Designing a binder for a Patulibacter zf-HC2 domain-containing protein

How can a small protein grip a surface made of nonpolar helix faces and proline-rich loops, with a few charges scattered among them? Greasy side chains must fit closely, while polar groups need either a partner or access to water. Here a 64-residue minibinder, with four strands and a helix, faces that problem on a zf-HC2 domain-containing protein from Patulibacter. All structures and binding effects are computed, and would need experiments to confirm them.

Target: MPPGSPTPRASSPRVSPPPVTSDGLRDGDPFVLATLVAAHGGDVLVYAREVAPPDEALRMAAAVFVDLRLAVLSGDDLAEDVDAALLSATRRVAARQAENPFRPGEHRRPTTRTTVCDRFPRLLTAWADHRLPRADAVRLREHVVDCPDCDALNVAFDRAETAYRDGPPAELAPEETGALVAAMALASPG

Starting binder: SFLPLYYDEDVNVLITANELYDGSWKVRVFRRIGGLTVSSKRAKDEEDAERIADEIYEEIKRAQ

In silico complex, binder last:
């Protein structure tokens, strides 16, 4: 028996990383943030690729993690289901992207879309989150039948949901992983 | 599949691994040396990912 064998410190077991907790997200613990991004960043990015231009997908993915952390900072609790909270944040951000497609430097065109068209991405994500009242869900279904542009959005969101749930995650390069963590950390009020 | 492999605050390291769709694995090493840094290495399977993570962790501990 070798003498003087060191005892490992209690905080460093091989298979026990910090859990992703509301407190860790709130505090901006870098390793909690990194764990969340390592586990889920590829899924968020494949969702983003279905609903955003290719050159904006990583920015959208960053906005998802920021949105999630801001929800925790405002008092939401992730303890029961991080996966559900992340998908809900993904849907919110995707809806905002679809409602506001203007990019810096692009000339904005006048729109003649109806009020339902303007709100359609937000209504669709509320429906996916089971937060849409029944009367509004009926109007949403009727609108999709009658509006090719909103039907196209519905198709894009359906592809995104499928890619997130069933498709392979995107491979994140180290710089992309670091960018997502950094964006989330900078969302901290401090 | 996602595996948290090492977390050690004394040497400021987190090592994770996840399966890619082609059956290979990616090992990620997060360090806090003046800020968060990320590096990665591809592994051929889960056992290889664990071996790579063990090697990286021991190297980091030795450098202390």
């Amino acid at each position: 028996m070798p003498p003087g064998s060191p005892t490992p410190r209690a905080s460093s077991p091989r298979v026990s990383p910090p859990p992703v907790t509301s407190d860790g997200l709130r505090d901006g613990d870098p390793f909690v943030l990194a764990t969340l991004v390592a586990a889920h960043g590829g899924d968020v990015l494949v969702y983003a690729r279905e609903v955003a231009p290719p050159d904006e997908a990583l920015r959208m993915a960053a906005a998802v993690f920021v949105d999630l952390r801001l929800a925790v900072l405002s008092g939401d609790d992730l303890a029961e289901d991080v996966d559900a909270a992340l998908l809900s944040a993904t849907r919110r951000v995707a809806a905002r992207q679809a409602e506001n497609p203007f990019r810096p430097g692009e000339h904005r065109r006048p729109t003649t879309r109806t009020t339902v068209c303007d709100r359609f991405p937000r209504l669709l994500t509320a429906w996916a989150d089971h937060r849409l009242p029944r009367a509004d869900a009926v109007r949403l279904r009727e609108h999709v039948v009658d509006c090719p542009d909103c039907d196209a959005l519905n198709v894009a969101f359906d592809r995104a949901e499928t890619a997130y749930r069933d498709g392979p995650p995107a491979e994140l390069a180290p710089e992309e992983t670091g960018a997502l963590v950094a964006a989330m950390a900078l969302a901290s009020p401090g | 599949s996602f595996l948290p492999l090492y977390y050690d605050e004394d040497v400021n390291v987190l090592i994770t691994a996840n399966e890619l769709y082609d059956g290979s694995w990616k090992v990620r090493v997060f360090r806090r040396i003046g800020g968060l840094t990320v590096s990665s290495k591809r592994a051929k399977d889960e056992e290889d990912a664990e071996r790579i993570a063990d090697e990286i962790y021991e190297e980091i501990k030795r450098a202390q």

Each candidate is made from the working design, the best so far, and compared with it. Changes are always in the binder.

1. Arginine goes in place of Val13, which grazes target Phe31, and tyrosine in place of Arg28, which hydrogen-bonds to the backbone of target Leu172. Does the modelled binder become less sticky? Prediction: yes, much less, and the starting design stays. No reliable pose emerges. A charge near the target's phenyl ring may be costly, but this pair cannot separate the two changes.

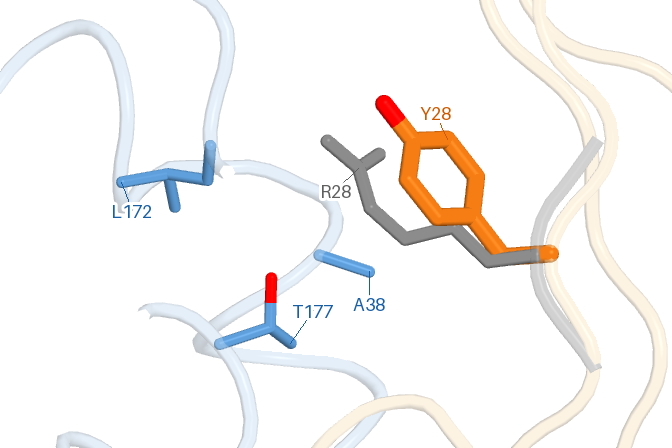
Tyrosine in place of Arg28, overlaid on the earlier pose near target Ala38, Leu172 and Thr177, with the old side chain gray, the new orange and target residues blue. Each close-up shows one of several predicted models, with close polar atoms joined by dashes; the text follows the consensus of the predictions, so the two can differ.

2. Phenylalanine goes in place of Trp25 and glycine in place of Ile33; neither old residue touches the target steadily. Is this predicted to be a weaker binder? Prediction: stronger, in fact, and it becomes the working design. The new residues make no steady contact either, but binder Asn18 gains a hydrogen bond to the backbone of target Ala38, binder Arg28 another to target Thr177, and binder Glu50 a salt bridge to target Arg14. The effect is presumably indirect, perhaps through how the sheet and loop settle.

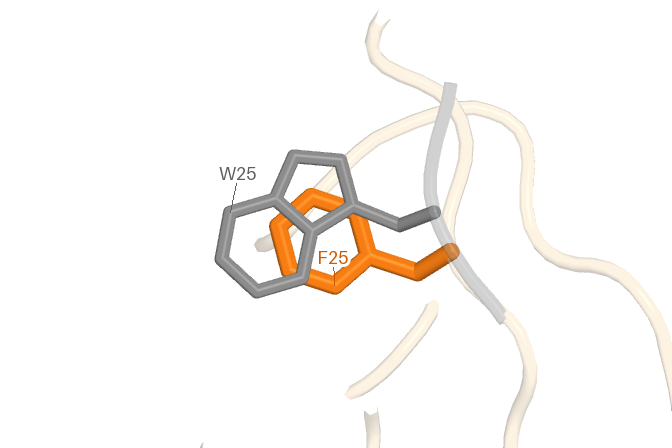
Phenylalanine in place of Trp25, with no target residue close enough to draw.

3. Valine goes in place of Pro4, which rests on target Pro17, and lysine in place of Arg32, which lies against target Pro30 and Phe31. Does the modelled association weaken or strengthen? Prediction: it strengthens, and both changes are kept. Lys32 holds the same partners, while Val4 only brushes target Val15. Binder Glu50 and Asp54 now engage target Arg9, although other contacts go, including binder Arg28's bond to target Thr177. Valine suits a strand better than proline does, which may help, but neither change is tested alone.

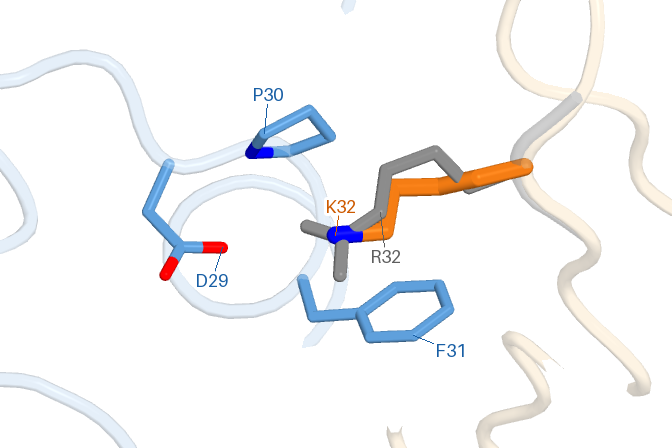
Lysine in place of Arg32, beside target Asp29, Pro30 and Phe31.

4. Lysine goes in place of Tyr7, which packs against target Phe31, and arginine in place of Lys32, which touches target Pro30 and Phe31. Would this hurt predicted binding? Prediction: yes, badly, so both are dropped. Lys7 hardly reaches target Phe31, and binder Arg32 and Phe30 lose it. Since earlier designs accommodate Arg32, the missing ring at position 7 is the likelier cause.

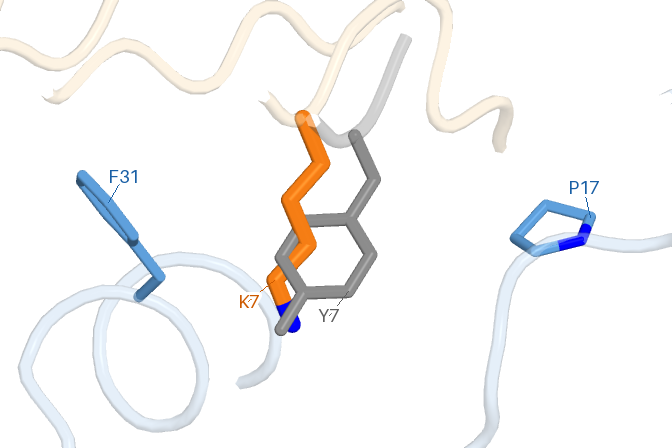
Lysine in place of Tyr7, beside target Pro17 and Phe31.

5. Isoleucine goes in place of Leu14 and methionine in place of Lys32. Both old residues press on target Phe31, the lysine also on target Pro30. Is the binder expected to be less effective? Prediction: yes, far less, and the working design stands. The complex has no dependable pose. Both replacements are nonpolar, so greasiness alone seems insufficient; isoleucine's different branching or the lost charge could be responsible.

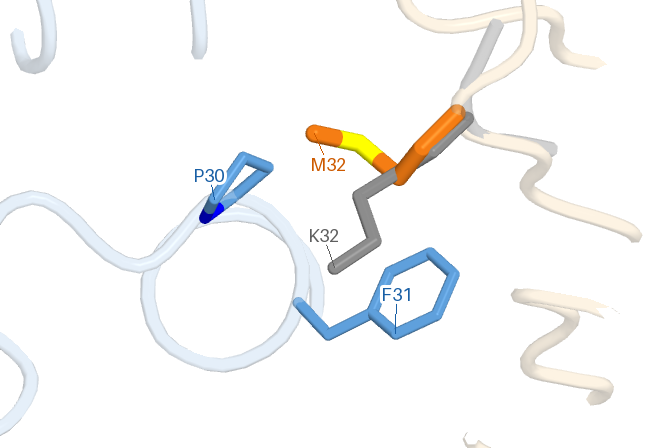
Methionine in place of Lys32, overlaid on the earlier pose near target Pro30 and Phe31.

6. Glutamine goes in place of Lys26, which forms a salt bridge with target Glu171, and tyrosine in place of Phe30, which nestles among target Phe31, Ala34, Ala38 and Thr177. Where does this candidate land relative to the working design? Prediction: far below it, and it is discarded. Gln26 touches target Glu171 and hydrogen-bonds to the backbone of target Leu172. Tyr30 keeps only target Ala34 and Thr177, and binder Asp54 loses its bridge to target Arg9. A hydroxyl plausibly fits poorly in this mostly nonpolar hollow, though the lost charge pairs may contribute.

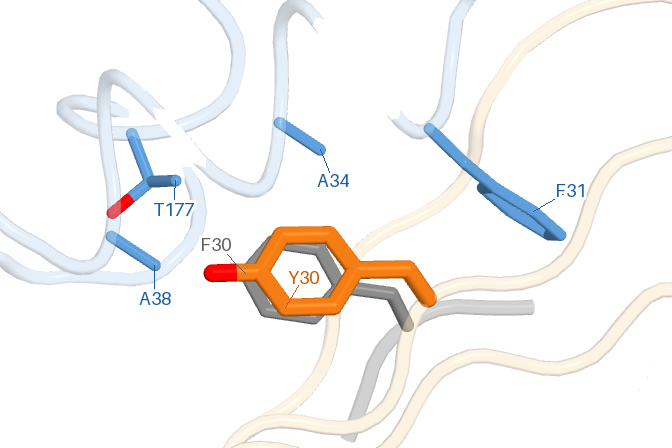
Tyrosine in place of Phe30, among target Phe31, Ala34, Ala38 and Thr177.

7. Alanine goes in place of Leu14, a neighbour of target Phe31, and lysine in place of Leu36, which spans target Phe31 and Val181. Does predicted stickiness fall? Prediction: yes, sharply, so neither is kept. No trustworthy pose is found. One change removes nonpolar bulk and the other brings charge to the same patch; either could spoil it.

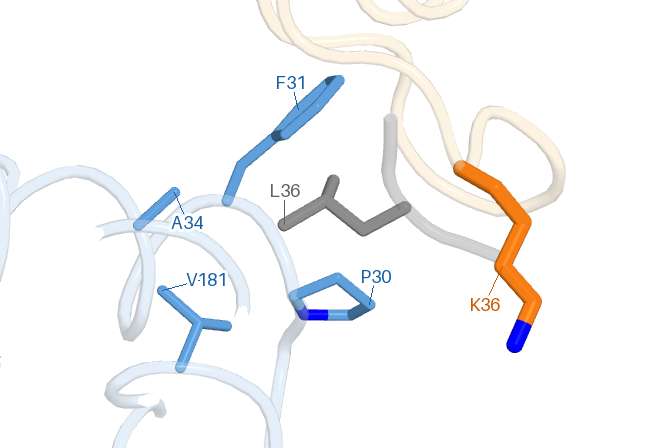
Lysine in place of Leu36, overlaid on the earlier pose near target Pro30, Phe31, Ala34 and Val181.

8. Threonine goes in place of Tyr7 and phenylalanine in place of Leu14, both of which contact target Phe31. Does this make a weaker binder in the model? Prediction: yes, much weaker, and the working design is unchanged. The binder cannot be placed with confidence. A ring at position 14 apparently does not make up for one lost at 7, and may itself crowd the site.

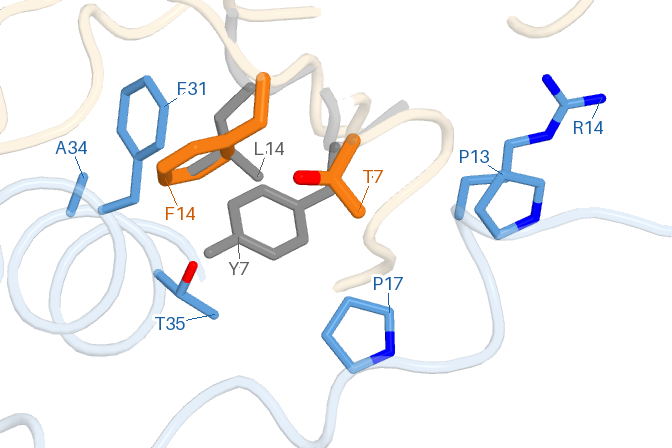
Threonine in place of Tyr7 and phenylalanine in place of Leu14, overlaid on the earlier pose near target Pro17, Phe31, Ala34 and Thr35.

9. Phenylalanine goes in place of Tyr6, which skims target Arg9, and methionine in place of Tyr21, which rests on target Pro168. Is the computed association weakened or strengthened? Prediction: neither, and the changes are not adopted. Phe6 grazes target Ser11, and Met21 still covers target Pro168. Binder Lys26 gains a hydrogen bond to the backbone of target Leu172, while binder Arg42 and Asp54 lose their salt bridges. Neither tyrosine hydroxyl seems essential.

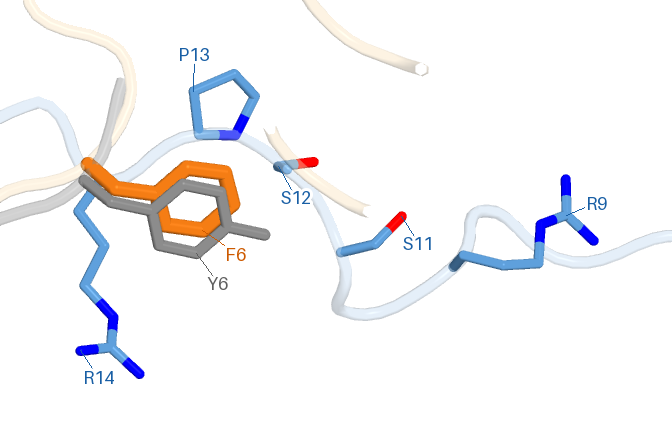
Phenylalanine in place of Tyr6, near target Arg9 and Ser11 through Arg14.

10. Asparagine goes in place of Phe2, which lies across target Thr35, Ala38 and Ala39, and serine in place of Ala53, which scarcely meets target Arg9. Would modelled binding suffer? Prediction: yes, severely, and both are rejected. No convincing pose remains. A small amide probably cannot cover that helix face as a phenyl ring does, though serine might also unsettle the binder's helix.

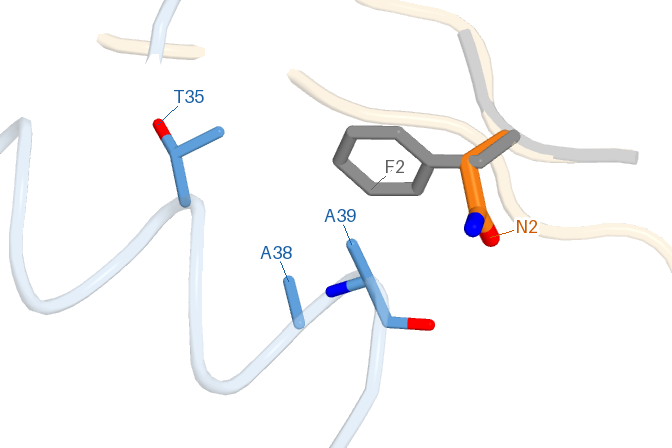
Asparagine in place of Phe2, overlaid on the earlier pose near target Thr35, Ala38 and Ala39.

11. The only change is tyrosine in place of Arg28, which hydrogen-bonds to the backbone of target Leu172. Is predicted binding less effective? Prediction: no, more effective, and this becomes the working design. Tyr28 keeps that bond. Binder Lys26 now also bonds to that backbone and packs against target Glu171, while binder Ser40 meets target Pro174. The stiffer ring may help seat this loop. The result also points to Arg13 as candidate 1's problem, although the background differs.

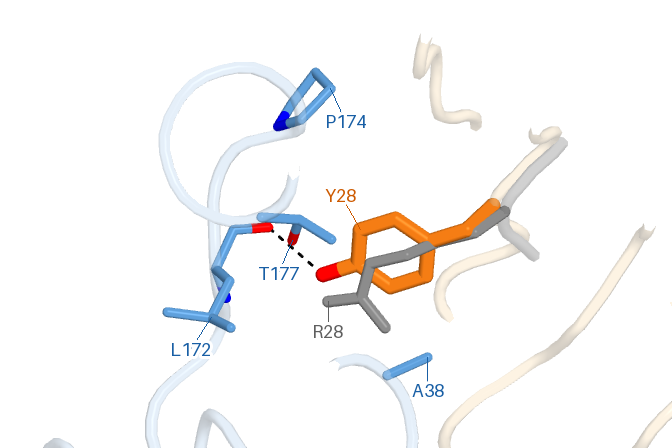
Tyrosine in place of Arg28, near target Ala38, Leu172, Pro174 and Thr177.

12. Valine goes in place of Leu20, which touches target Glu171, and leucine in place of Glu50, now without a steady partner. How does this compare with the working design? Prediction: on par, so nothing is carried forward. Val20 still reaches target Glu171, and Leu50 makes no lasting contact. A shorter side chain appears sufficient at position 20.

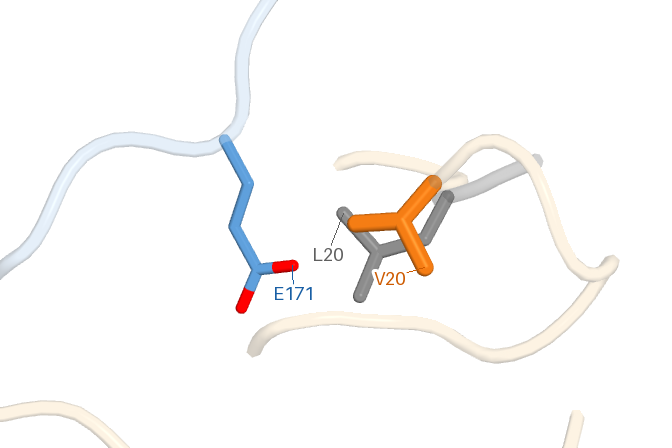
Valine in place of Leu20, beside target Glu171.

13. Serine goes in place of Tyr6, which now hydrogen-bonds to target Ser12 and packs against it and target Arg14. Is the modelled binder less sticky? Prediction: no, about equally sticky, and Tyr6 stays. Ser6 has no steady target contact. This stretch of the target is probably mobile, so touching it may be worth little.

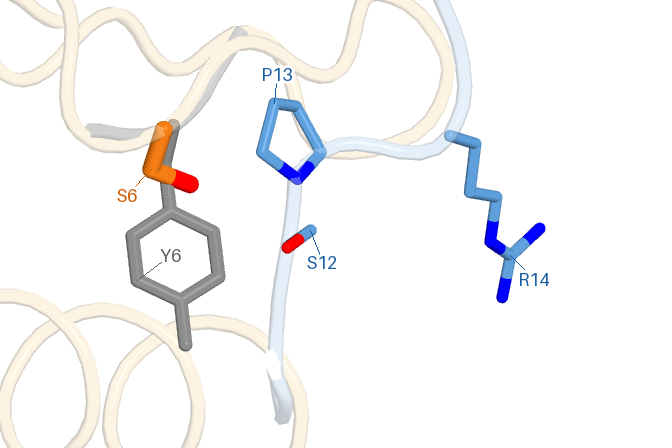
Serine in place of Tyr6, near target Ser12, Pro13 and Arg14.

14. Phenylalanine goes in place of Leu5, which brushes target Arg14, and tyrosine in place of Lys26, which pairs with target Glu171 and bonds to the backbone of target Leu172. Is the binder predicted to be weaker? Prediction: not weaker, just equivalent, and the working design remains. Both new rings only skim the target. Binder Leu14 gains target Pro18 and binder Tyr28 gains target Thr177, while binder Tyr7 loses target Pro17. The gains may offset the losses, and the salt bridge seems dispensable.

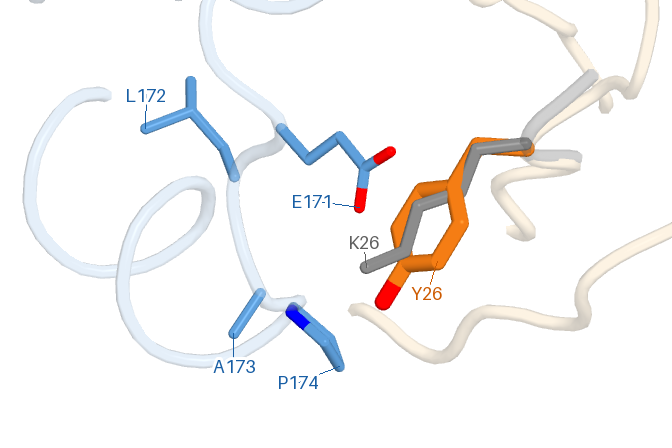
Tyrosine in place of Lys26, near target Glu171, Leu172, Ala173 and Pro174.

15. Isoleucine goes in place of Val38, which sits on target Pro174 and Thr177, and asparagine in place of Ser39, which grazes target Pro174. Which way does the computed association move? Prediction: neither way, and the pair is set aside. Both residues keep their predecessors' contacts, though binder Tyr7 loses target Pro17. There seems to be room for an extra carbon at position 38, but no reward.

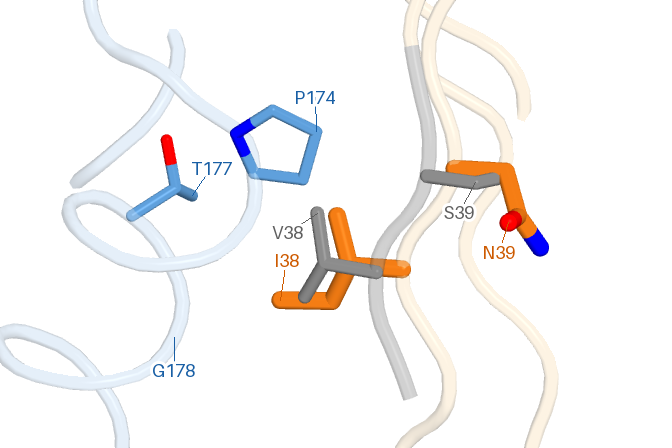
Isoleucine in place of Val38 and asparagine in place of Ser39, near target Pro174, Thr177 and Gly178.

16. Tryptophan goes in place of Phe25, which has no steady target contact, and arginine in place of Tyr28, which bonds to the backbone of target Leu172. Would this hurt modelled binding? Prediction: yes, and the working design is retained. Arg28 keeps the bond and Trp25 makes no steady contact, but the pose shifts. Binder Val4 and Tyr7 lose target Pro17, and binder Glu9 loses target Phe31. This fits the benefit of tyrosine in candidate 11, though tryptophan may share the blame.

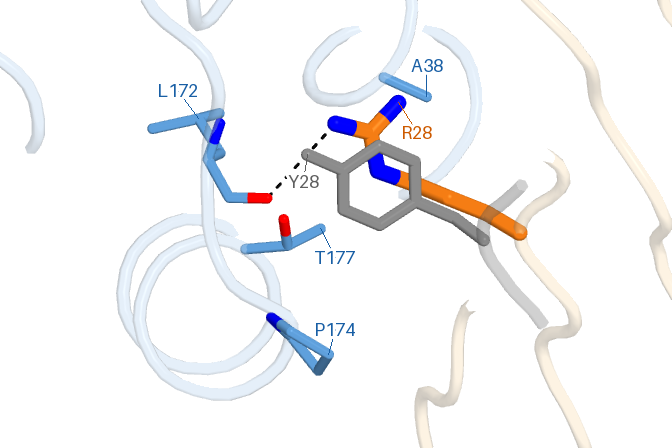
Arginine in place of Tyr28, near target Ala38, Leu172, Pro174 and Thr177.

The best design overall is candidate 11, which carries Val4, Phe25, Tyr28, Lys32 and Gly33. It is predicted to bind far better than the start, with a confidently modelled interface.

Final binder: SFLVLYYDEDVNVLITANELYDGSFKVYVFRKGGGLTVSSKRAKDEEDAERIADEIYEEIKRAQ

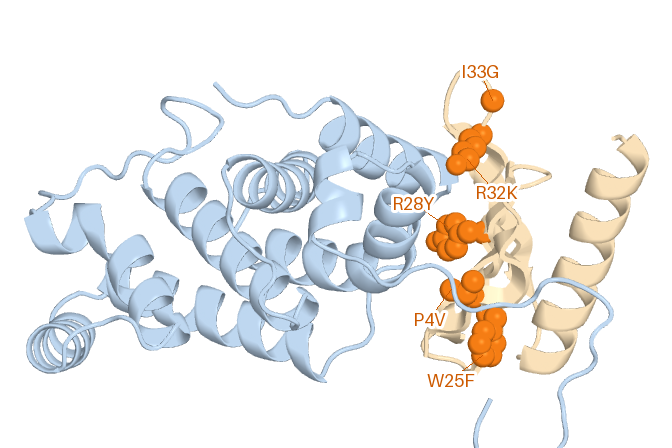
The final complex, with the target pale blue, the binder pale orange and side chains that differ from the start as orange spheres.

The predictions favor a close nonpolar fit around target Phe31, supplied by binder Tyr7, Leu14, Phe30 and Leu36, with Lys32 alongside. They also favor binder Phe2 across target Thr35, Ala38 and Ala39. At the target's other flank, they favor binder Tyr28 bonding to the backbone of Leu172, and valine or isoleucine at binder position 38 against Pro174 and Thr177. Binder positions 6, 20, 21 and 50 look forgiving, and individual salt bridges seem secondary. The things to avoid are losing the rings at binder positions 2 and 7, reshaping Leu14, and adding charge or a hydroxyl within the Phe31 patch, although each of these warnings comes from paired changes.